Scientist: The target is a bacterial bleomycin resistance protein: MRCATPVLRIDGDEDARRFYVESMGFTIDWEWRHEPHFPVFMSVTRGAVTLFLSEHEGDCQPGGAVYMLVDDVDALYEEFTSKGLVAHMPPTTQAWRQRECVFLDPFGNRLTIATPQQG

The starting design is a 71-residue minibinder: GPDGPVSVITFYSPDGESAEAPLRDDDDSAAEAREAFRAFLEANGFPEIDRLVREFDAALEHMLGYMRALR

The two are predicted to dock like this:
């Protein structure tokens, strides 16, 4: 095994683009539809994080989760909320020495961003 | 098209450039799409090209599997 790429269930590429591209600052790498009106499968990237987004029922179930390490969770929280996102959990320093923040996408996927805390 | 259904993959850059690659249900078409994606990434100055191509390669296997299941 060499890496893993999360696959998140989406429903509607316009809503997915609004959330992942416009609000969270991802860029789309590619998208694919087998036929013009078929479900979309796409890749989005920000920094070292790449996510696959799929409307295909066979790929994943709704309500996925991703835990992403970031350099500065507070700065990202400010960026995302300035773009209109509302955090499910604002930046919180947990007992296990992670400062965590949680957003839900429009499809019920849980995106945790975290900055490791040193003693 | 002449050899059966052809789907299209669209590549995007952050600067708004785009390109298309056809995908037929065969390994030669997938290899051509992979090379087209690599060329697009190189032409547009992407970082981490090898990683993005590796992830795209895994996605191509999934796309081919989907197309084969529909036949």
């Amino acid at each position: 095994m060499r890496c893993a790429t999360p696959v998140l269930r989406i429903d509607g590429d316009e809503d997915a683009r609004r959330f992942y591209v416009e609000s969270m600052g991802f860029t789309i790498d590619w998208e694919w539809r087998h036929e013009p009106h078929f479900p979309v499968f796409m890749s989005v990237t920000r920094g070292a994080v790449t996510l696959f987004l799929s409307e295909h029922e066979g790929d994943c179930q709704p309500g996925g989760a991703v835990y992403m390490l970031v350099d500065d969770v507070d700065a990202l929280y400010e960026e995302f909320t300035s773009k209109g996102l509302v955090a499910h959990m604002p930046p919180t320093t947990q007992a296990w020495r992670q400062r965590e923040c949680v957003f839900l996408d429009p499809f019920g996927n849980r995106l945790t961003i975290a900055t490791p805390q040193q003693g | 098209g002449p050899d059966g259904p052809v789907s299209v993959i669209t590549f995007y850059s952050p600067d708004g450039e785009s390109a298309e690659a056809p995908l037929r249900d065969d390994d030669d078409s997938a290899a051509e799409a992979r090379e087209a994606f690599r060329a697009f990434l190189e032409a547009n100055g992407f970082p981490e090209i090898d990683r993005l191509v590796r992830e795209f390669d895994a996605a191509l296997e999934h796309m081919l599997g989907y197309m084969r299941a529909l036949r």

How does it sit?

Colleague: Its first strand pairs with the target's strand at D29 and E31. Its second helix lies across the target's sheet, covering T50, F52, F41, W30 and W32 and reaching the loop residues H34 and F38. All structures and outcomes here come from prediction, not measurement. Each candidate is compared with the parent, the best design so far.

Scientist: What do R51N and L52T do in the binder's second helix?

Colleague: The predicted effect is strongly negative. R51 hydrogen-bonds to the target's T50 and G47 backbone, which the shorter asparagine seems unable to reach. T52 loses leucine's faint contacts, and the binder's E55 also lets go of T50.

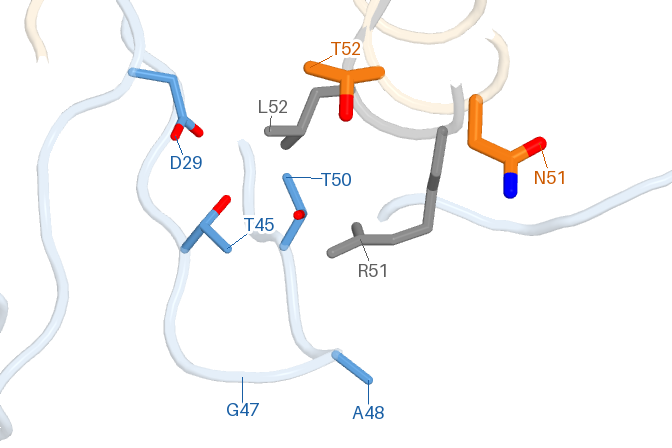
R51N and L52T near the target's G47, A48 and T50, with old side chains gray, new ones orange and target residues blue. Only one of the repeated predictions is pictured each time, with dashes for its possible hydrogen bonds; the text counts only contacts that most of the models share.

Scientist: And E55D with M67R, further along that helix?

Colleague: The calculation heavily disfavors them. Aspartate, one carbon shorter, gives up the target's T50 and hydrogen-bonds to T5 instead. Arginine loses methionine's contact with the target's W32, plausibly a poor place for a charge.

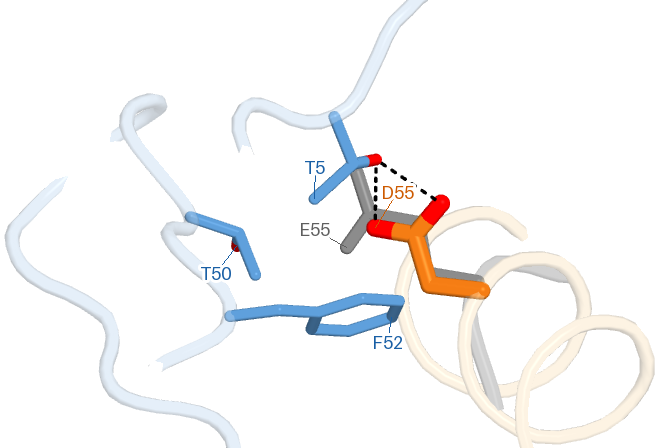
E55D beside the target's T5, T50 and F52.

Scientist: How about V8T in the first strand, with M63I?

Colleague: They are predicted to weaken binding. Position 8 only grazes the target either way. M63 spans the target's W30, W32 and F41, whereas the shorter, branched isoleucine misses W30, the likelier cost.

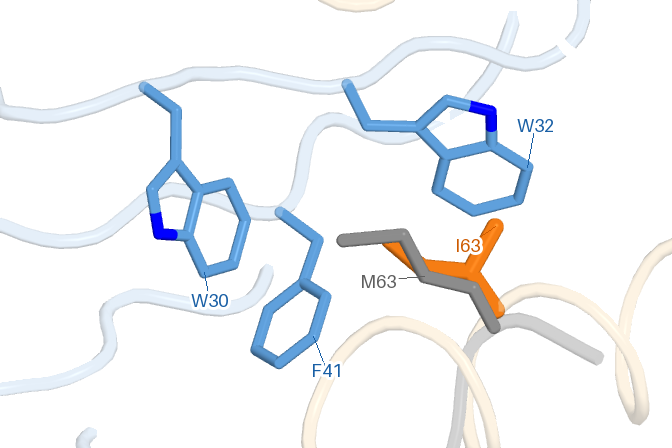
M63I with the target's W30, W32 and F41.

Scientist: What happens with S7T, Y12H and H62R?

Colleague: This candidate is disfavored. Both strand replacements keep their contacts, and R62 turns a hydrogen bond with the target's D59 into a salt bridge. The contacts don't explain the decline.

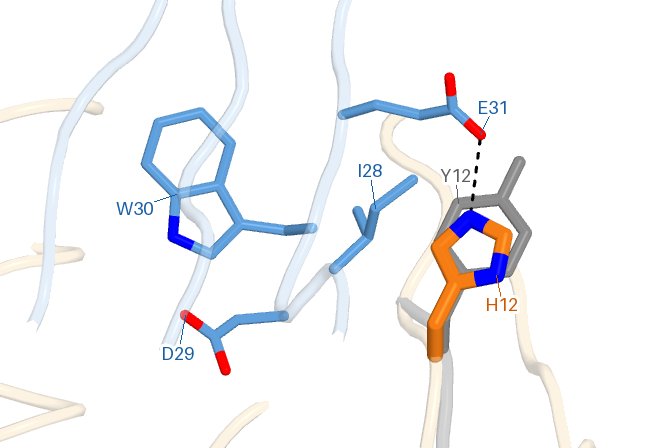
Y12H along the target's strand from I28 to E31.

Scientist: Suppose the helix takes R51K and R54L.

Colleague: The prediction is essentially unchanged. Lysine keeps the hydrogen bond to the target's T50 while losing G47 and A48, so those loop contacts may be dispensable. L54 rests against the target's R2, but E55 loses its bond to T50. The parent stays.

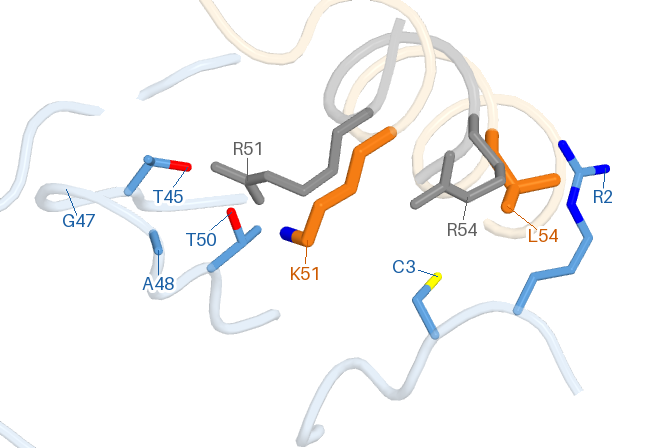
R51K and R54L near the target's R2, G47, A48 and T50.

Scientist: What about Y12V, with F37E in the first helix?

Colleague: Predicted binding weakens sharply. Valine keeps the backbone pairing with the target's D29 but loses tyrosine's contact and hydrogen bond with E31. Glutamate abandons the target's W30, whose ring probably prefers a nonpolar neighbor.

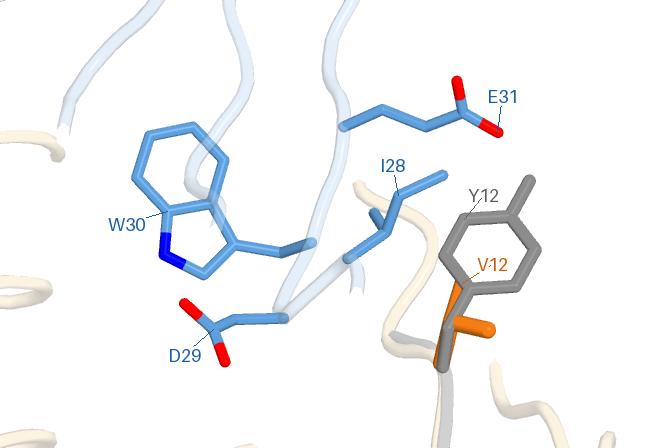
Y12V opposite the target's I28, D29 and E31.

Scientist: And E55Q with H62M?

Colleague: The calculation favors this pair, and it becomes the parent. Glutamine has glutamate's length without the charge, and hydrogen-bonds to the target's T5 as well as T50. Methionine gives up histidine's hydrogen bond to D59 but extends to the target's F52 while keeping F41. Either could account for the gain.

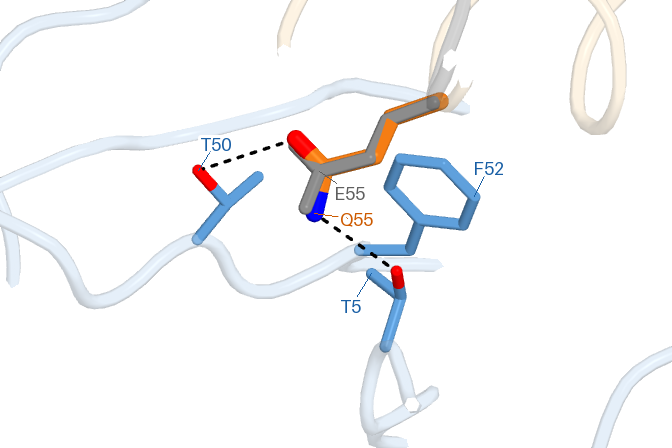
E55Q among the target's T5, T50 and F52.

Scientist: What comes of F11G and L23A in the two strands, plus L52F?

Colleague: The predicted effect is severely negative, and the binder has no reliable placement. All three original residues merely brush the target. Perhaps they support the binder's own fold, which removing bulk at two sites and adding it at another could upset.

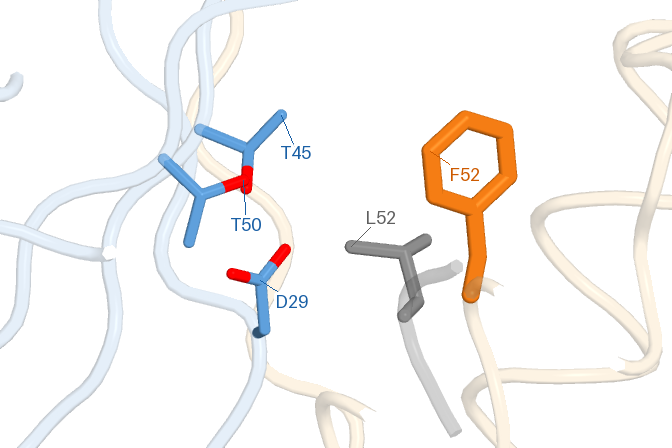
L52F, superimposed on the parent's pose, near the target's D29, T45 and T50.

Scientist: How do T10I, Y12H and R54E fare?

Colleague: They are predicted to strengthen binding, and all three carry forward. R54 sat near the target's R2, like charge against like, and glutamate makes a salt bridge there instead. I10 adds side-chain contact with the target's E31, while H12 preserves tyrosine's interactions. The charge reversal is an appealing explanation, but it isn't isolated.

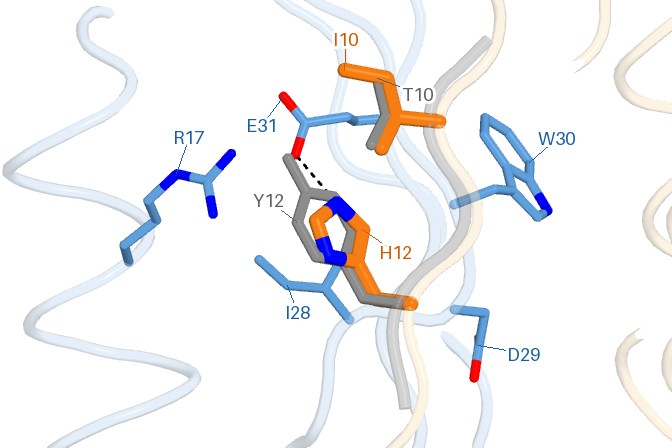
Y12H and T10I along the target's I28 to E31.

Scientist: What if tyrosines go into both helices, with F37Y and L70Y?

Colleague: The calculation disfavors that. Y37 still touches the target's W30, and Y70 adds a hydrogen bond to H56. However, the binder's M62 loses the target's V7 and D59, and P5 loses H34, so the larger side chains may disturb the fit.

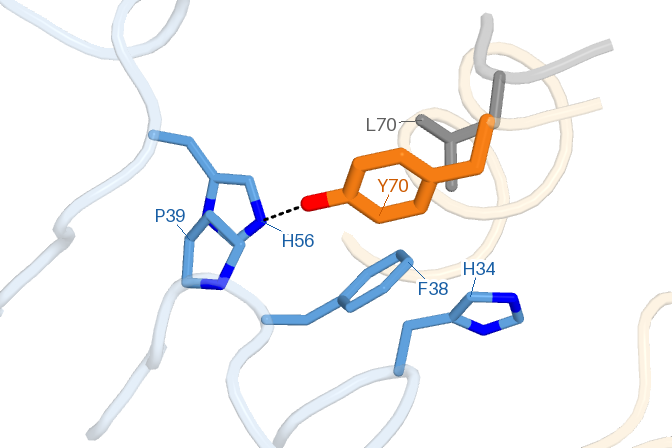
L70Y near the target's H34, F38 and H56.

Scientist: And S7T, M62R and M63I together?

Colleague: Their predicted effect is negative. T7 gains a hydrogen bond to the target's H34, and R62 a salt bridge to D59. But position 62 loses the target's V7 and F52, and I63 again misses W30. Nonpolar coverage seems to count for more here.

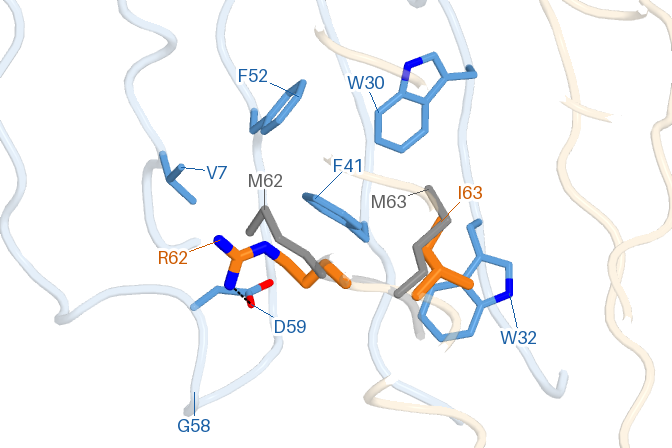
M62R and M63I over the target's W30, W32, F41, F52 and D59.

Scientist: What about S7T with just F37Y?

Colleague: Binding is again predicted to weaken. Both residues keep their partners, yet M62 slips from the target's V7 and D59, and P5 from H34. The same shifts accompanied F37Y before, which casts suspicion on its added hydroxyl.

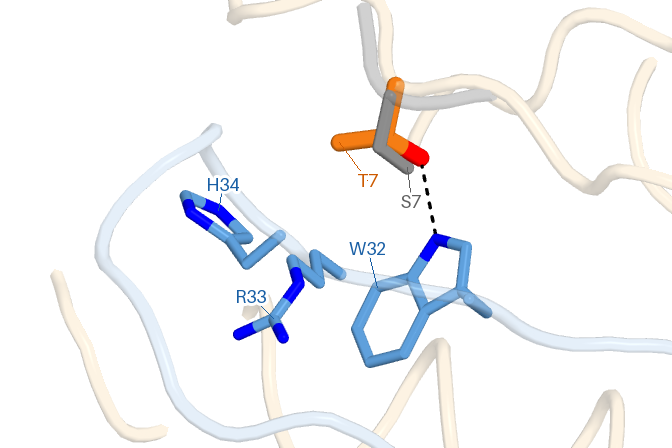
S7T beside the target's W32, R33 and H34.

Scientist: What do I9F in the strand and A59Y in the helix do?

Colleague: They are strongly disfavored, leaving no dependable pose. I9 lies against the target's W32, and A59 nestles among W30, F41 and F52. There is probably too little room for a tyrosine, though I9F may contribute.

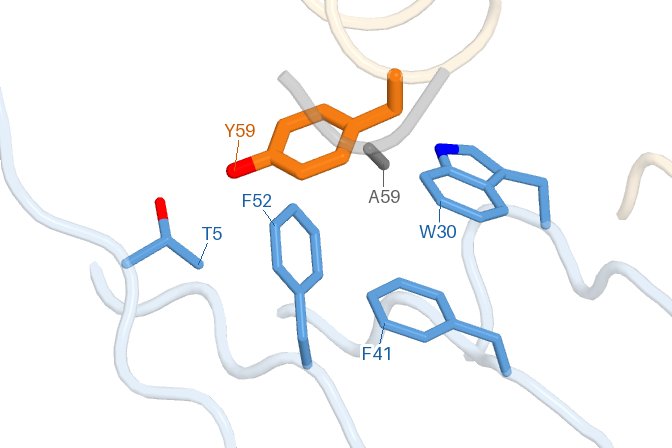
A59Y with the target's W30, F41 and F52.

Scientist: And A59G, paired with S7T?

Colleague: The predicted effect is about neutral, so the parent stays. T7 keeps serine's contacts, while glycine only skims the three target rings that alanine touched. A smaller residue appears tolerable at 59, and S7T looks fairly harmless unless the two offset each other.

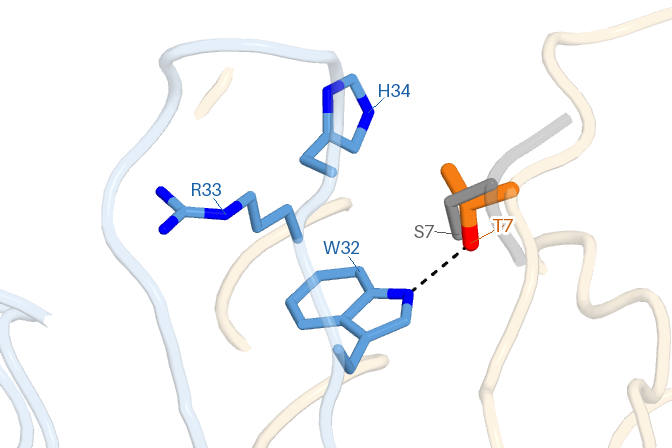
S7T next to the target's W32 and H34.

Scientist: How do M62F, Y66F and M67L work out, late in the second helix?

Colleague: Predicted binding falls. F66 and L67 retain their partners, but F62 leaves the target's V7 and F52 and picks up H56. A rigid ring may not follow this surface as methionine does.

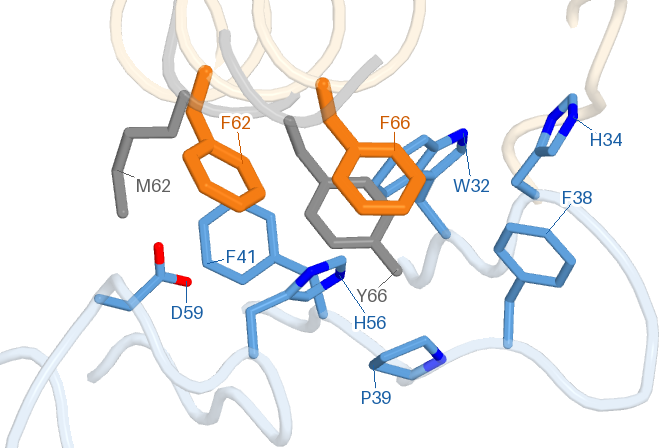
Y66F and M62F near the target's W32, F38, F41, H56 and D59.

Scientist: What about V8H and I9H, along with M62Y?

Colleague: The calculation disfavors them by a wide margin. Y62 hydrogen-bonds to the target's H56 and D59 but also loses V7 and F52. Both histidines keep the earlier contacts, though they replace branched, nonpolar residues that suit a strand, which may hurt the fold.

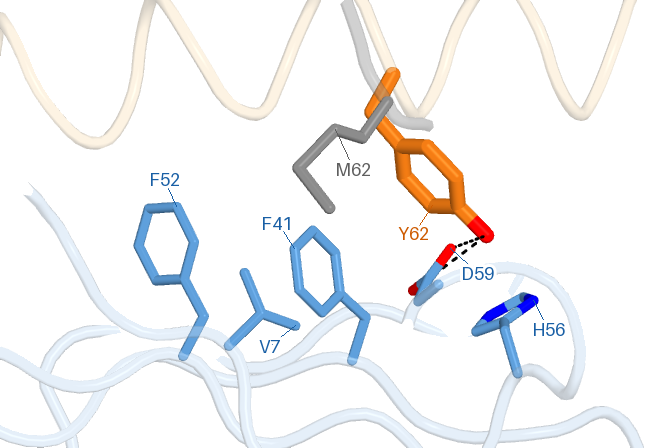
M62Y with the target's V7, F41, F52, H56 and D59.

Scientist: And H12K with R51A?

Colleague: The predicted effect is negative. K12 forms a salt bridge with the target's E31, but I10 loses its side-chain contact there, and alanine cannot hydrogen-bond to T50. That fits the earlier hint that position 51 needs a long polar side chain.

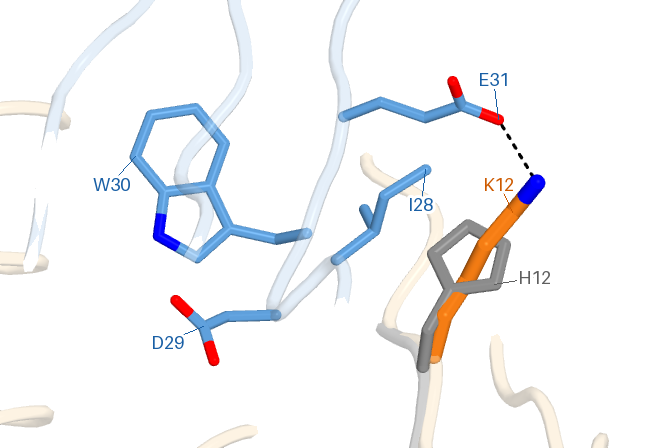
H12K opposite the target's I28, D29 and E31.

Scientist: What follows from S7K, L52M and Y66F?

Colleague: These are predicted to weaken binding. Lysine loses serine's contact and hydrogen bond with the target's W32, which threonine always kept. M52 gains contact with D29, and F66 keeps tyrosine's partners. S7K looks the likeliest cause, although Y66F has now appeared in two disfavored candidates.

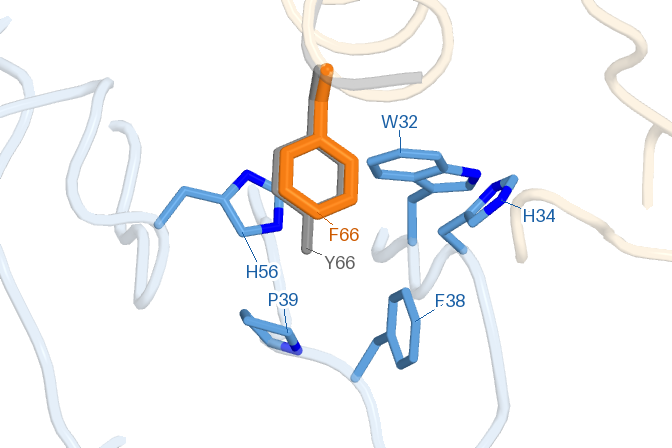
Y66F among the target's W32, H34, F38 and H56.

Scientist: And I10L, Q55D and M63F?

Colleague: They are heavily disfavored. L10 and F63 keep their partners, but aspartate again misses the target's T50, despite bonding to T5. The binder's A59 also loses F41, and M62 loses V7, perhaps because the bulkier F63 displaces the helix.

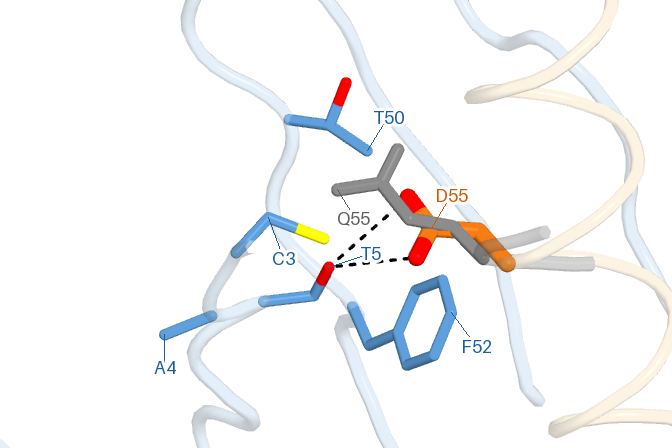
Q55D near the target's T5, T50 and F52.

Scientist: Which design comes out best overall?

Colleague: The one carrying T10I, Y12H, R54E, E55Q and H62M: GPDGPVSVIIFHSPDGESAEAPLRDDDDSAAEAREAFRAFLEANGFPEIDRLVEQFDAALEMMLGYMRALR

It is predicted to bind far better than the starting design, with a confidently modelled interface.

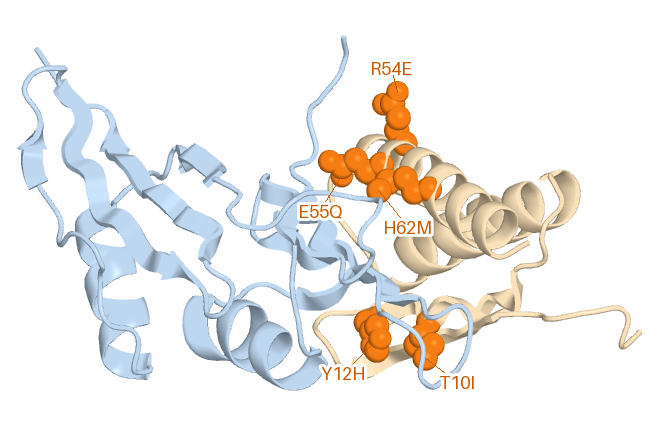
The final complex, with the target pale blue, the binder pale orange and side chains that differ from the start as orange spheres.

Scientist: So what does this target want from a binder?

Colleague: The predictions favor nonpolar cover over the target's W30, W32, F41 and F52, supplied by the binder's I9, F37, F56, M63 and M67, a small residue at 59 and a flexible methionine at 62. Y66 and L70 extend that cover to the target's H34 and F38. In the strand, they favor backbone pairing through positions 10 and 12, a small hydroxyl side chain at 7, and histidine or tyrosine at 12 to reach the target's E31. In the helix, they favor a long basic residue at 51 and glutamine at 55 around the target's T50, with glutamate at 54 facing R2.

Since the replacements came in groups, individual preferences remain inferences. The predictions argue against short side chains at 51 and 55, bulk at 59, isoleucine at 63, and stripping down residues such as F11 and L23 that may support the fold. They also disfavor trading nonpolar contact at 62 for a salt bridge or hydrogen bond to the target's D59.